Student: The target's only phenylalanine sits on a helix, among glutamines, in the site this nanobody faces. The target is prefoldin subunit beta from a Candidatus Aenigmatarchaeota archaeon.

Target sequence: MMTDQEQAQLVGQAQSYQQQMQNFMVQKETLNMQLMEVKKAIEDLEGTNDAEVYKISGPLLIKTKQADAQKELKEKQELLEARVKNIDKKETQIKEKIEEIREKLTKGSGASAG

Starting nanobody: QVQLVESGGGLVQPGGSLRLSCAASGFTLEFYDNYWVRQAPGKGPEWLSHMSDFDGSTKYTDSVKGRFTISRDNAKNTLYLQMNSLKPDDTAVYYCVAGDDEDGLQQYWGQGTQVTVSS

Modelled complex:
């Protein structure tokens, strides 16, 4: 039989994990937007004949070789894809923790309803 | 409720060793960047060590590289700092920090544990 204090602690833990899940969902959306921009830039770069392009670095436009820009963008794409996959893993683990807590709350509550 | 609690500080002689612990509750340390930070009297905070939330890779500032080791036990949700070859200059309050915001750290800080290196 679960005490009121134990039940309140489990509810608080579940709320904390739910908030963390929402924060990771927002992070994933931001990364997916960055990934879309990088993929678009790679597409546009592949469509140009110029050996040199410009990249924005804060307040500056810096002339750079197309090949170097392409390499940099592909490396960024790979990093962003890996970061999204890492967040997917965190979301899965948080869902498991939330489910564990829900089961504890149901057991403690269901036993008294019988 | 998010909490970080450091322990393991104390008085130690030069050349000695200490292991600091940082127990986390209310969140999973592995999901966030983890740091050890120290603050000596009259100085600003010094960020000593980092463990990445992405791949678990570690980095150290030059002043502690080779002497200090950051590690984490995920089953216990606890971060450690092994400190060897301690010097009087290592005297400080040591803090455990967890964060996850790329524009600026959304940070959880412990209360700190005092380390004093003296004869």
């Amino acid at each position: 039989m679960m005490t009121d204090q134990e039940q309140a602690q489990l509810v608080g833990q579940a709320q904390s994990y739910q908030q963390q899940m929402q924060n990771f969902m927002v992070q994933k959306e931001t990364l997916n937007m960055q990934l879309m921009e990088v993929k678009k830039a790679i597409e546009d770069l592949e469509g140009t004949n110029d050996a040199e392009v410009y990249k924005i670095s804060g307040p500056l436009l810096i002339k750079t070789k197309q090949a170097d820009a392409q390499k940099e963008l592909k490396e960024k794409q790979e990093l962003l894809e890996a970061r999204v996959k890492n967040i997917d893993k965190k979301e899965t683990q948080i869902k498991e923790k939330i489910e564990e807590i829900r089961e504890k709350l149901t057991k403690g509550s269901g036993a008294s309803a019988g | 409720q998010v909490q970080l609690v450091e322990s393991g500080g104390g008085l130690v002689q030069p050349g000695g060793s200490l292991r600091l612990s940082c127990a986390a509750s209310g969140f999973t340390l592995e999901f966030y960047d983890n740091y050890w930070v120290r603050q000596a009297p009259g100085k600003g905070p010094e960020w000593l060590s980092h463990m990445s939330d992405f791949d678990g890779s570690t980095k150290y500032t030059d002043s502690v590289k080779g002497r200090f080791t950051i590690s984490r036990d995920n089953a216990k949700n606890t971060l450690y700092l092994q400190m060897n070859s301690l010097k009087p200059d290592d005297t400080a309050v040591y803090y455990c920090v967890a964060g996850d915001d790329e524009d600026g750290l959304q940070q959880y800080w412990g209360q700190g544990t005092q380390v004093t290196v003296s004869s």

How do they meet?

Tutor: That residue is Phe24, numbering each chain sequentially rather than by an antibody scheme. The nanobody's three CDR loops reach a helical surface that includes target residues 12 to 27 and 79 to 97. All structures and outcomes here are model predictions, untested by experiment.

Student: Mutations are in the nanobody, each trial building on the running best. What does Gln106Leu do in CDR3?

Tutor: Gln106 has no steady target contact, yet the variant underperforms in silico. It has no reliable pose, and the contacts don't explain why.

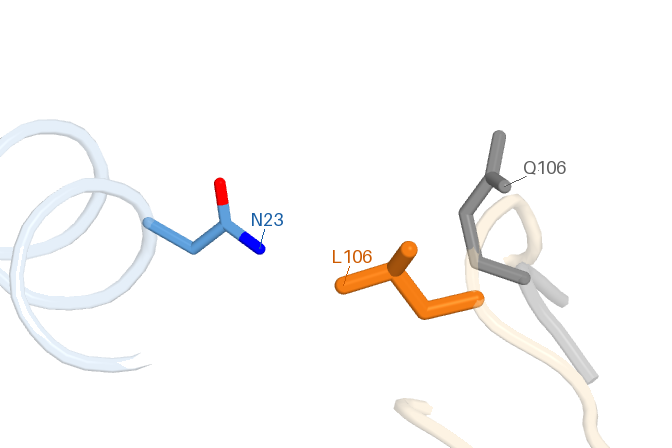
Gln106Leu near target Asn23, overlaid on the earlier pose, with the old side chain gray, the new one orange and target residues blue. Only one of the repeated predictions is pictured each time, with dashes for its possible hydrogen bonds; the text counts only contacts that most of the models share.

Student: What about Asp53Gly/Asp100Tyr?

Tutor: Asp53 in CDR2 forms a salt bridge with target Lys90, and Asp100 in CDR3 hydrogen-bonds to target Gln27. The pair underperforms in silico, with no dependable pose. Losing the salt bridge may matter, but either mutation could be responsible.

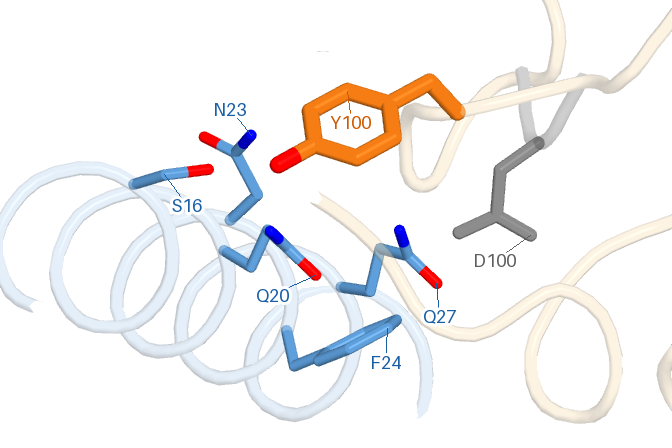
Asp100Tyr overlaid on the earlier pose, with target Gln20, Asn23, Phe24 and Gln27.

Student: And Asp100Glu?

Tutor: This lengthens the acid that bonds to Gln27. In silico it performs about level with the running best. Glu100 only grazes target Asn23 and Gln27, suggesting that the hydrogen bond is dispensable. The starting design stays.

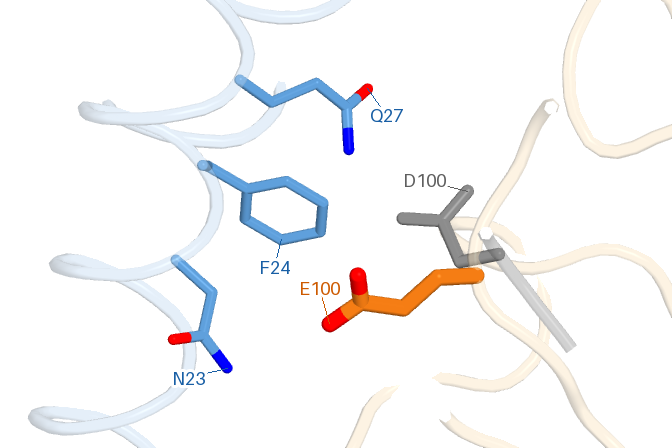
Asp100Glu beside target Asn23, Phe24 and Gln27.

Student: How does Gly104Asn fare?

Tutor: Gly104 in CDR3 makes no lasting contact with the target. The computed outcome is essentially unchanged, so the mutation is not kept. Asn104 finds no partner either, and Asp100 loses its bond to Gln27, again at no apparent cost.

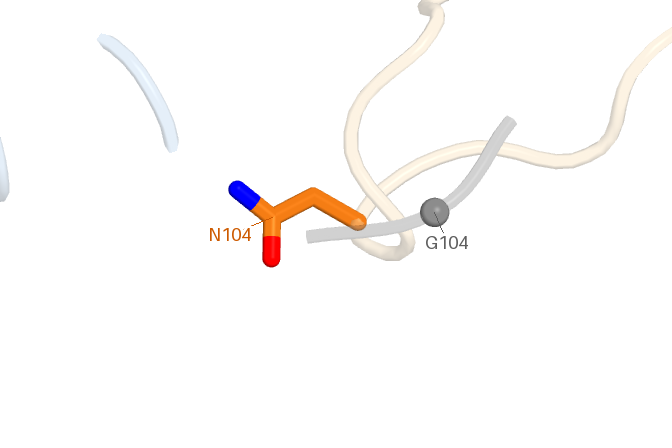
Gly104Asn, with the old binder overlaid on the new pose and no target residue near enough to draw.

Student: What happens with Phe31Glu in CDR1?

Tutor: Phe31 rests against target Phe24, Lys90, Gln93 and Ile94, and its backbone hydrogen-bonds to Lys90. The variant underperforms heavily in silico and has no convincing pose. Although a lysine is nearby, a carboxylate is probably a poor substitute for a ring against these largely nonpolar surfaces.

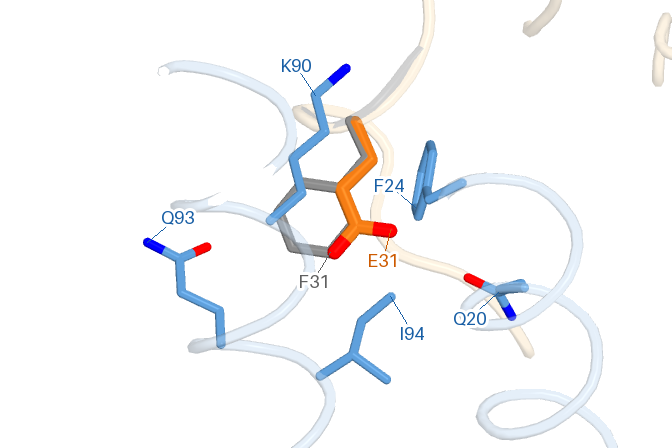
Phe31Glu overlaid on the earlier pose, with target Phe24, Lys90, Gln93 and Ile94.

Student: And Phe31Trp?

Tutor: This puts a larger ring system against the same patch. It outperforms the starting design in silico and becomes the running best. Trp31 keeps the phenylalanine's contacts, reaches target Tyr17 and adds a hydrogen bond to Gln93, although the nanobody's Gly26 loses a backbone bond to target Ser16. The indole likely suits a mixed patch because it offers both a broad nonpolar face and an NH donor.

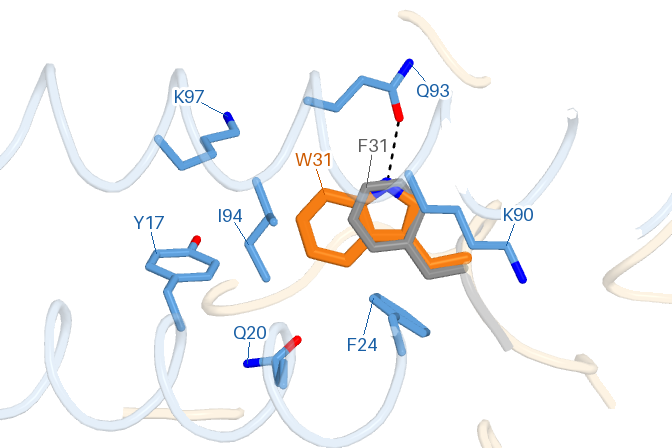
Phe31Trp among target Tyr17, Phe24, Lys90, Gln93 and Ile94.

Student: With Trp31 in place, what does Tyr32Phe/Asp100Met do?

Tutor: Tyr32 in CDR1 hydrogen-bonds to target Gln20 and leans on Phe24, while Asp100 bonds to Gln27. Together the mutations underperform by a wide margin in silico, and the pose becomes uncertain. Both polar groups disappear at once, so this trial cannot separate their effects.

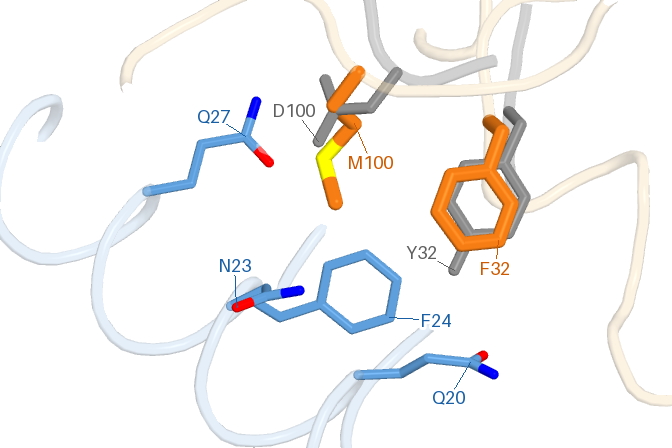
Tyr32Phe/Asp100Met with target Gln20, Asn23, Phe24 and Gln27.

Student: What about Gln106Leu on this background?

Tutor: Here Gln106 brushes target Gln19, Gln20 and Asn23. The mutation underperforms in silico. Leu106 retains only a faint contact with Asn23. Glutamine may suit this polar edge better, but such light contacts are weak evidence.

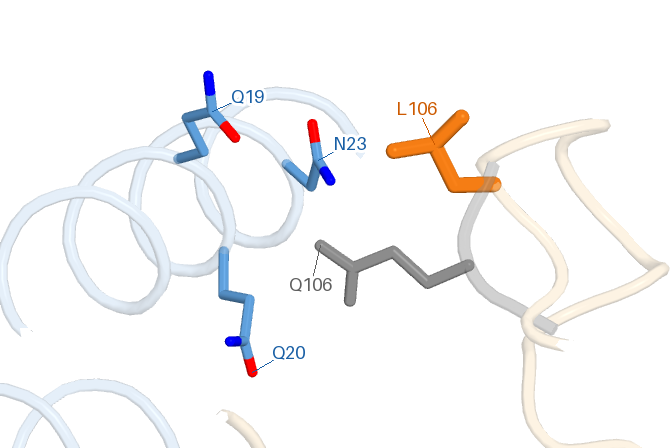
Gln106Leu beside target Gln19, Gln20 and Asn23.

Student: How does Tyr32His do?

Tutor: It swaps the ring that touches Gln20 and Phe24 for a smaller, polar one. In silico it underperforms severely, with no trustworthy pose. Histidine can form hydrogen bonds, but may be too short to reach Gln20 while covering Phe24.

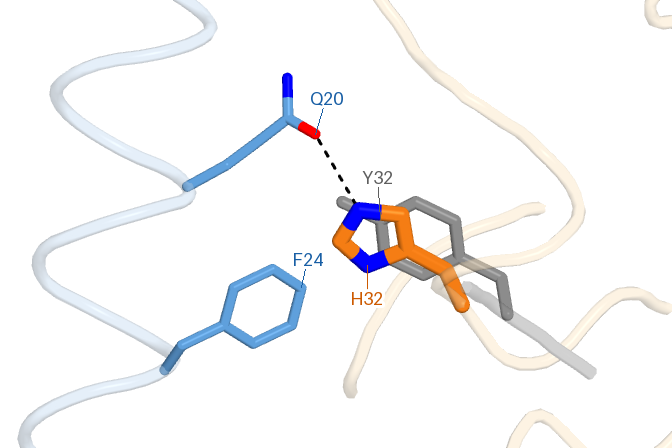
Tyr32His with target Gln20 and Phe24.

Student: And Asp53Phe?

Tutor: Asp53 is the charged partner of target Lys90. The variant greatly underperforms the running best in silico, and its placement is unreliable. Phenylalanine cannot form the salt bridge and may also crowd the site. Both trials that remove Asp53 are consistent with a need for that charge.

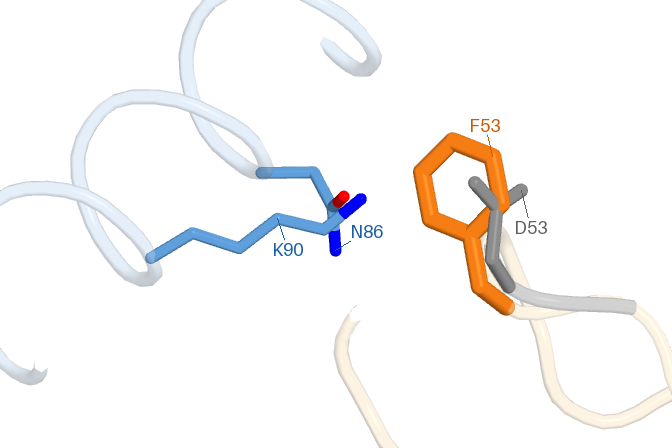
Asp53Phe overlaid on the earlier pose, with target Asn86 and Lys90.

Student: What comes of Tyr32Gly?

Tutor: This removes the whole side chain that meets Gln20 and Phe24. It underperforms sharply in silico, and no clear pose emerges. Glycine supplies neither packing nor a side-chain hydrogen bond, and it may loosen the loop carrying Trp31.

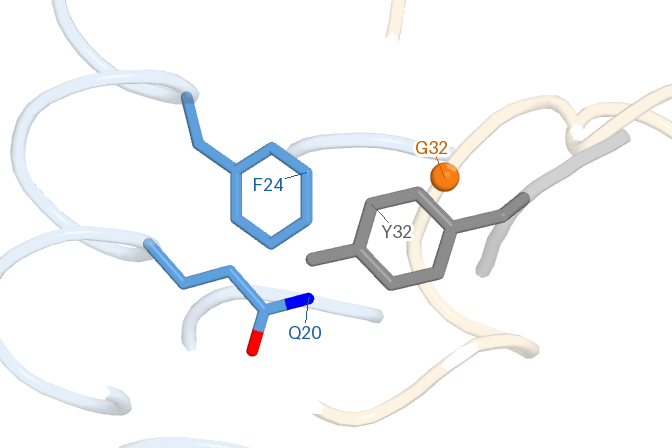
Tyr32Gly with target Gln20 and Phe24.

Student: What about Phe54Ile in CDR2?

Tutor: Phe54 lies across target Leu79, Ala82, Arg83 and Asn86. The mutation underperforms by a large margin in silico. Ile54 merely skims Arg83 and Asn86, and the return of Gly26's bond to Ser16 doesn't compensate. Being hydrophobic seems insufficient here, since a shorter, branched side chain cannot span the helix surface as the flat ring does.

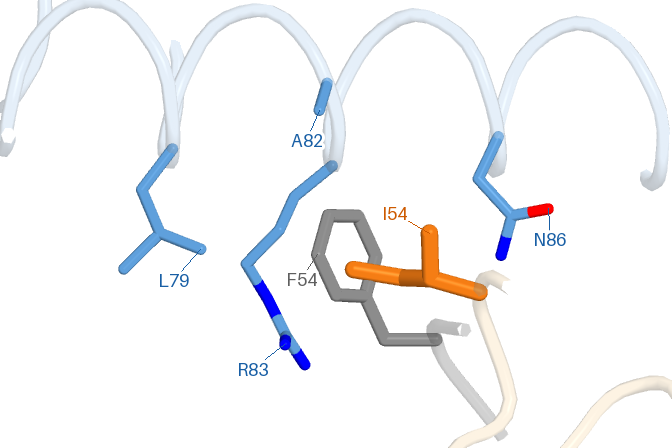
Phe54Ile with target Leu79, Ala82, Arg83 and Asn86.

Student: And Glu30Arg/Gln106Asp?

Tutor: Glu30 in CDR1 lightly touches target Lys89 and Lys90, and Gln106 brushes Gln19, Gln20 and Asn23. In silico the combination underperforms drastically, leaving the pose in doubt. Arginine near those lysines could be repelled, but the new acid at 106 may contribute too.

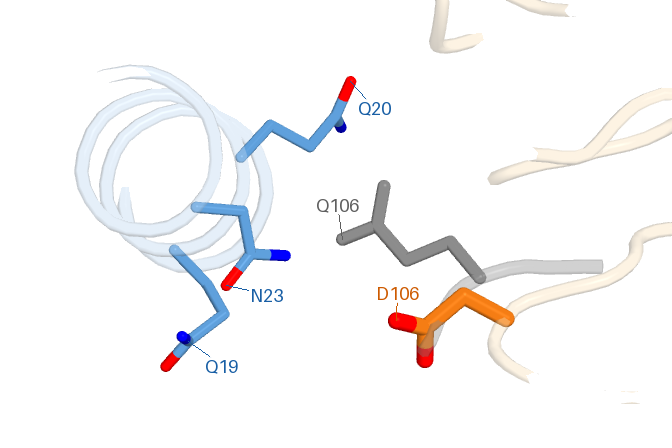
Gln106Asp overlaid on the earlier pose, with target Gln19, Gln20 and Asn23.

Student: What does Glu30Ile do alone?

Tutor: It replaces the acid near Lys89 and Lys90 with an uncharged, branched side chain. This underperforms strongly in silico and yields no settled pose. Glutamate's slight contacts hardly account for that, though charge attraction can act without close packing.

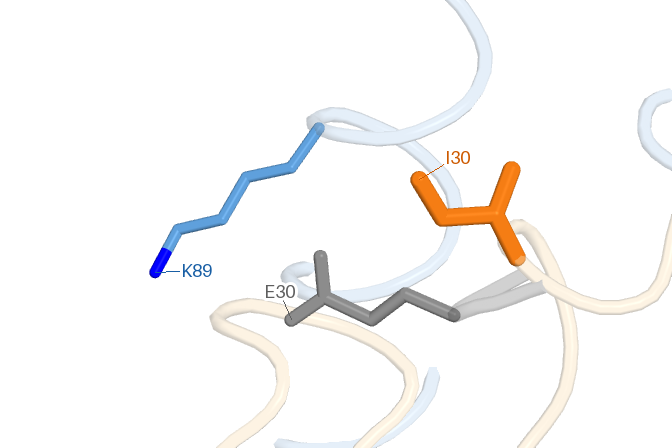
Glu30Ile near target Lys89.

Student: And Glu30Val?

Tutor: A smaller branched residue now replaces the glutamate by those lysines. It also underperforms heavily in silico. Val30 holds no steady target contact. Every substitution at 30 removes the negative charge, which suggests that it matters, although valine and isoleucine might also distort the loop.

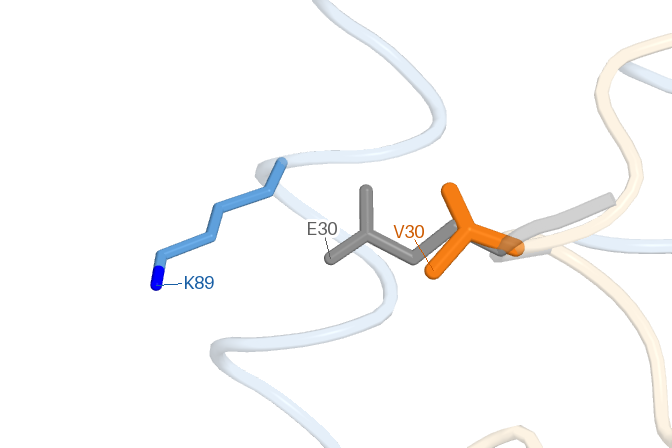
Glu30Val near target Lys89.

Student: How about Tyr32Arg?

Tutor: The ring beside Gln20 and Phe24 gives way to a long, positive side chain. In silico the variant underperforms by far, without a credible pose. Arginine has hydrogen-bond donors but is flexible and charged. The variants at 32 together suggest a need for both tyrosine's ring and its hydroxyl.

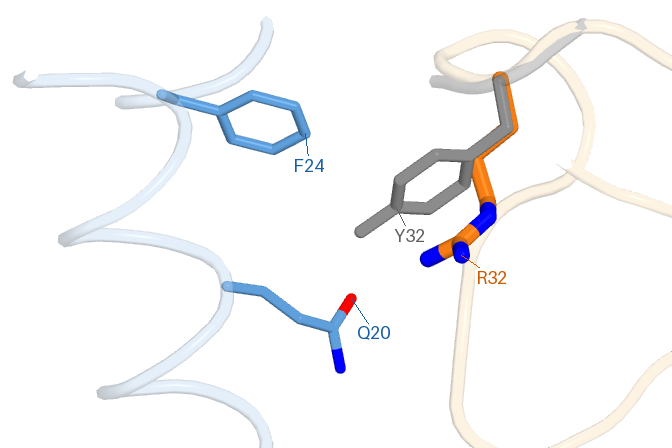
Tyr32Arg overlaid on the earlier pose, with target Gln20 and Phe24.

Student: What happens with Phe54Tyr/Leu105Ile?

Tutor: Phe54 covers Leu79, Ala82, Arg83 and Asn86, while Leu105 in CDR3 has no stable contact. The pair underperforms in silico. Tyr54 keeps the packing except against Asn86, and Ile105 just grazes target Asn23. The hydroxyl may shift the ring, but neither mutation is isolated.

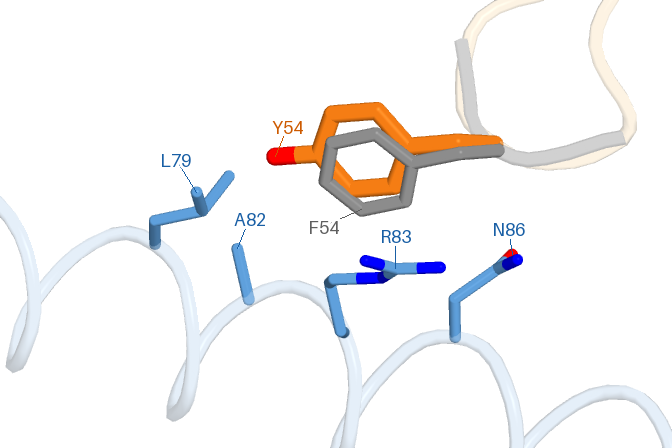
Phe54Tyr with target Leu79, Ala82, Arg83 and Asn86.

Student: And Thr28Asn/Gln106Leu?

Tutor: Thr28 in CDR1 barely reaches target Lys97, and Gln106 has its light contacts around Gln20. This pair outperforms the running best in silico, so both mutations carry forward. Asn28 brushes target Gln93 and Lys97, Leu106 has no steady contact, and Trp31 now also presses against Lys97. Since Gln106Leu underperforms alone, Asn28 may be helping to seat CDR1, but it is never tried separately and the effect may need both.

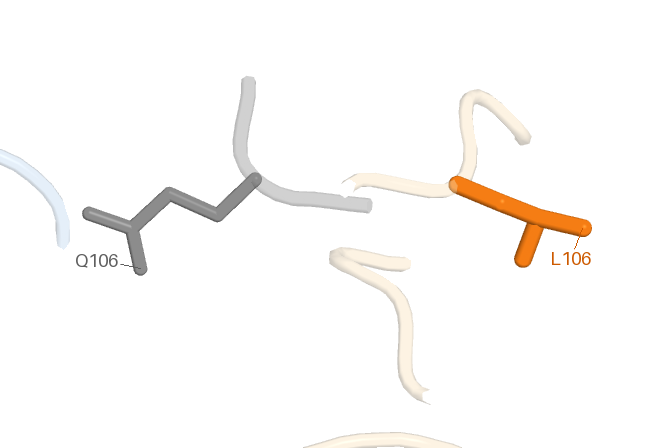
Gln106Leu, with the old binder overlaid on the new pose and no target residue near enough to draw.

Student: What does Asp100Met do now?

Tutor: Asp100 has its hydrogen bond to Gln27. The variant outperforms the running best in silico and replaces it. Met100 nestles against target Asn23, Phe24 and Gln27, so a flexible nonpolar side chain beside the target's ring seems worth more than that bond. This also points to Tyr32Phe as the likelier problem in the earlier pair, though the background differs.

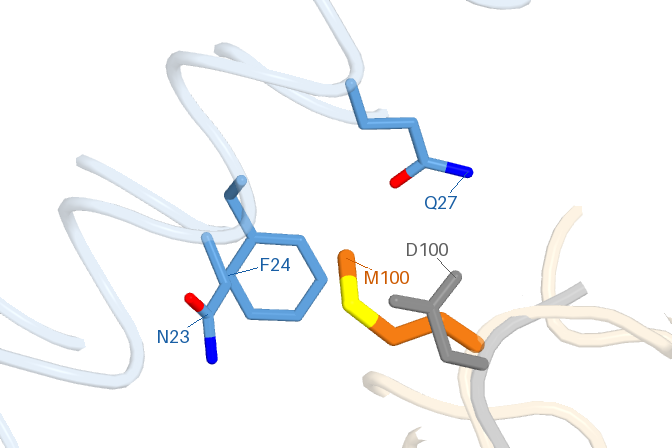
Asp100Met with target Asn23, Phe24 and Gln27.

Student: Which design is best overall?

Tutor: The one carrying Thr28Asn/Phe31Trp/Asp100Met/Gln106Leu. It far outperforms the start in silico, and its interface is predicted with confidence.

Final nanobody: QVQLVESGGGLVQPGGSLRLSCAASGFNLEWYDNYWVRQAPGKGPEWLSHMSDFDGSTKYTDSVKGRFTISRDNAKNTLYLQMNSLKPDDTAVYYCVAGMDEDGLLQYWGQGTQVTVSS

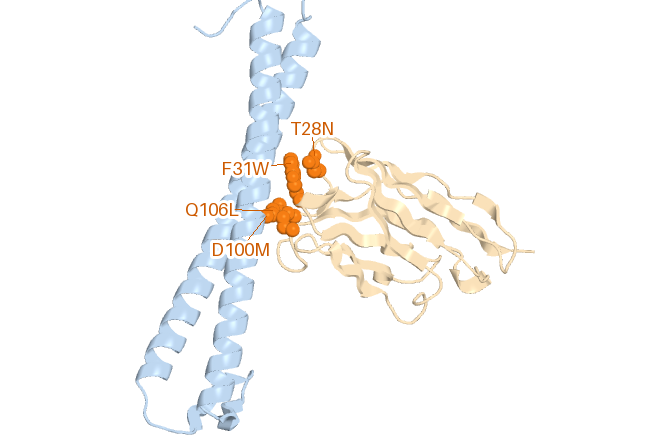
The final complex, with the target pale blue, the binder pale orange and side chains that differ from the start as orange spheres.

Student: So what does this target want from a binder?

Tutor: The predictions favor surrounding target Phe24 with the nanobody's Trp31, Tyr32 and Met100. Position 31 wants a large aromatic that also reaches Tyr17, Lys90 and Ile94 and hydrogen-bonds to Gln93. Position 32 wants tyrosine, bonded to target Gln20, which the binder's Gly26 backbone also engages. At 100, methionine's packing is preferred to either acid.

In CDR2, they favor Asp53 paired with target Lys90, and a phenylalanine at 54 spanning target Leu79 to Asn86. Glu30 is worth keeping near the target's lysines despite its faint contacts, while Asn28 and Leu106 are supported only as a pair.

The predictions argue against an acid at 31, replacing Tyr32, trading Phe54 for a short branched side chain, or removing the negative charge at 30 or 53.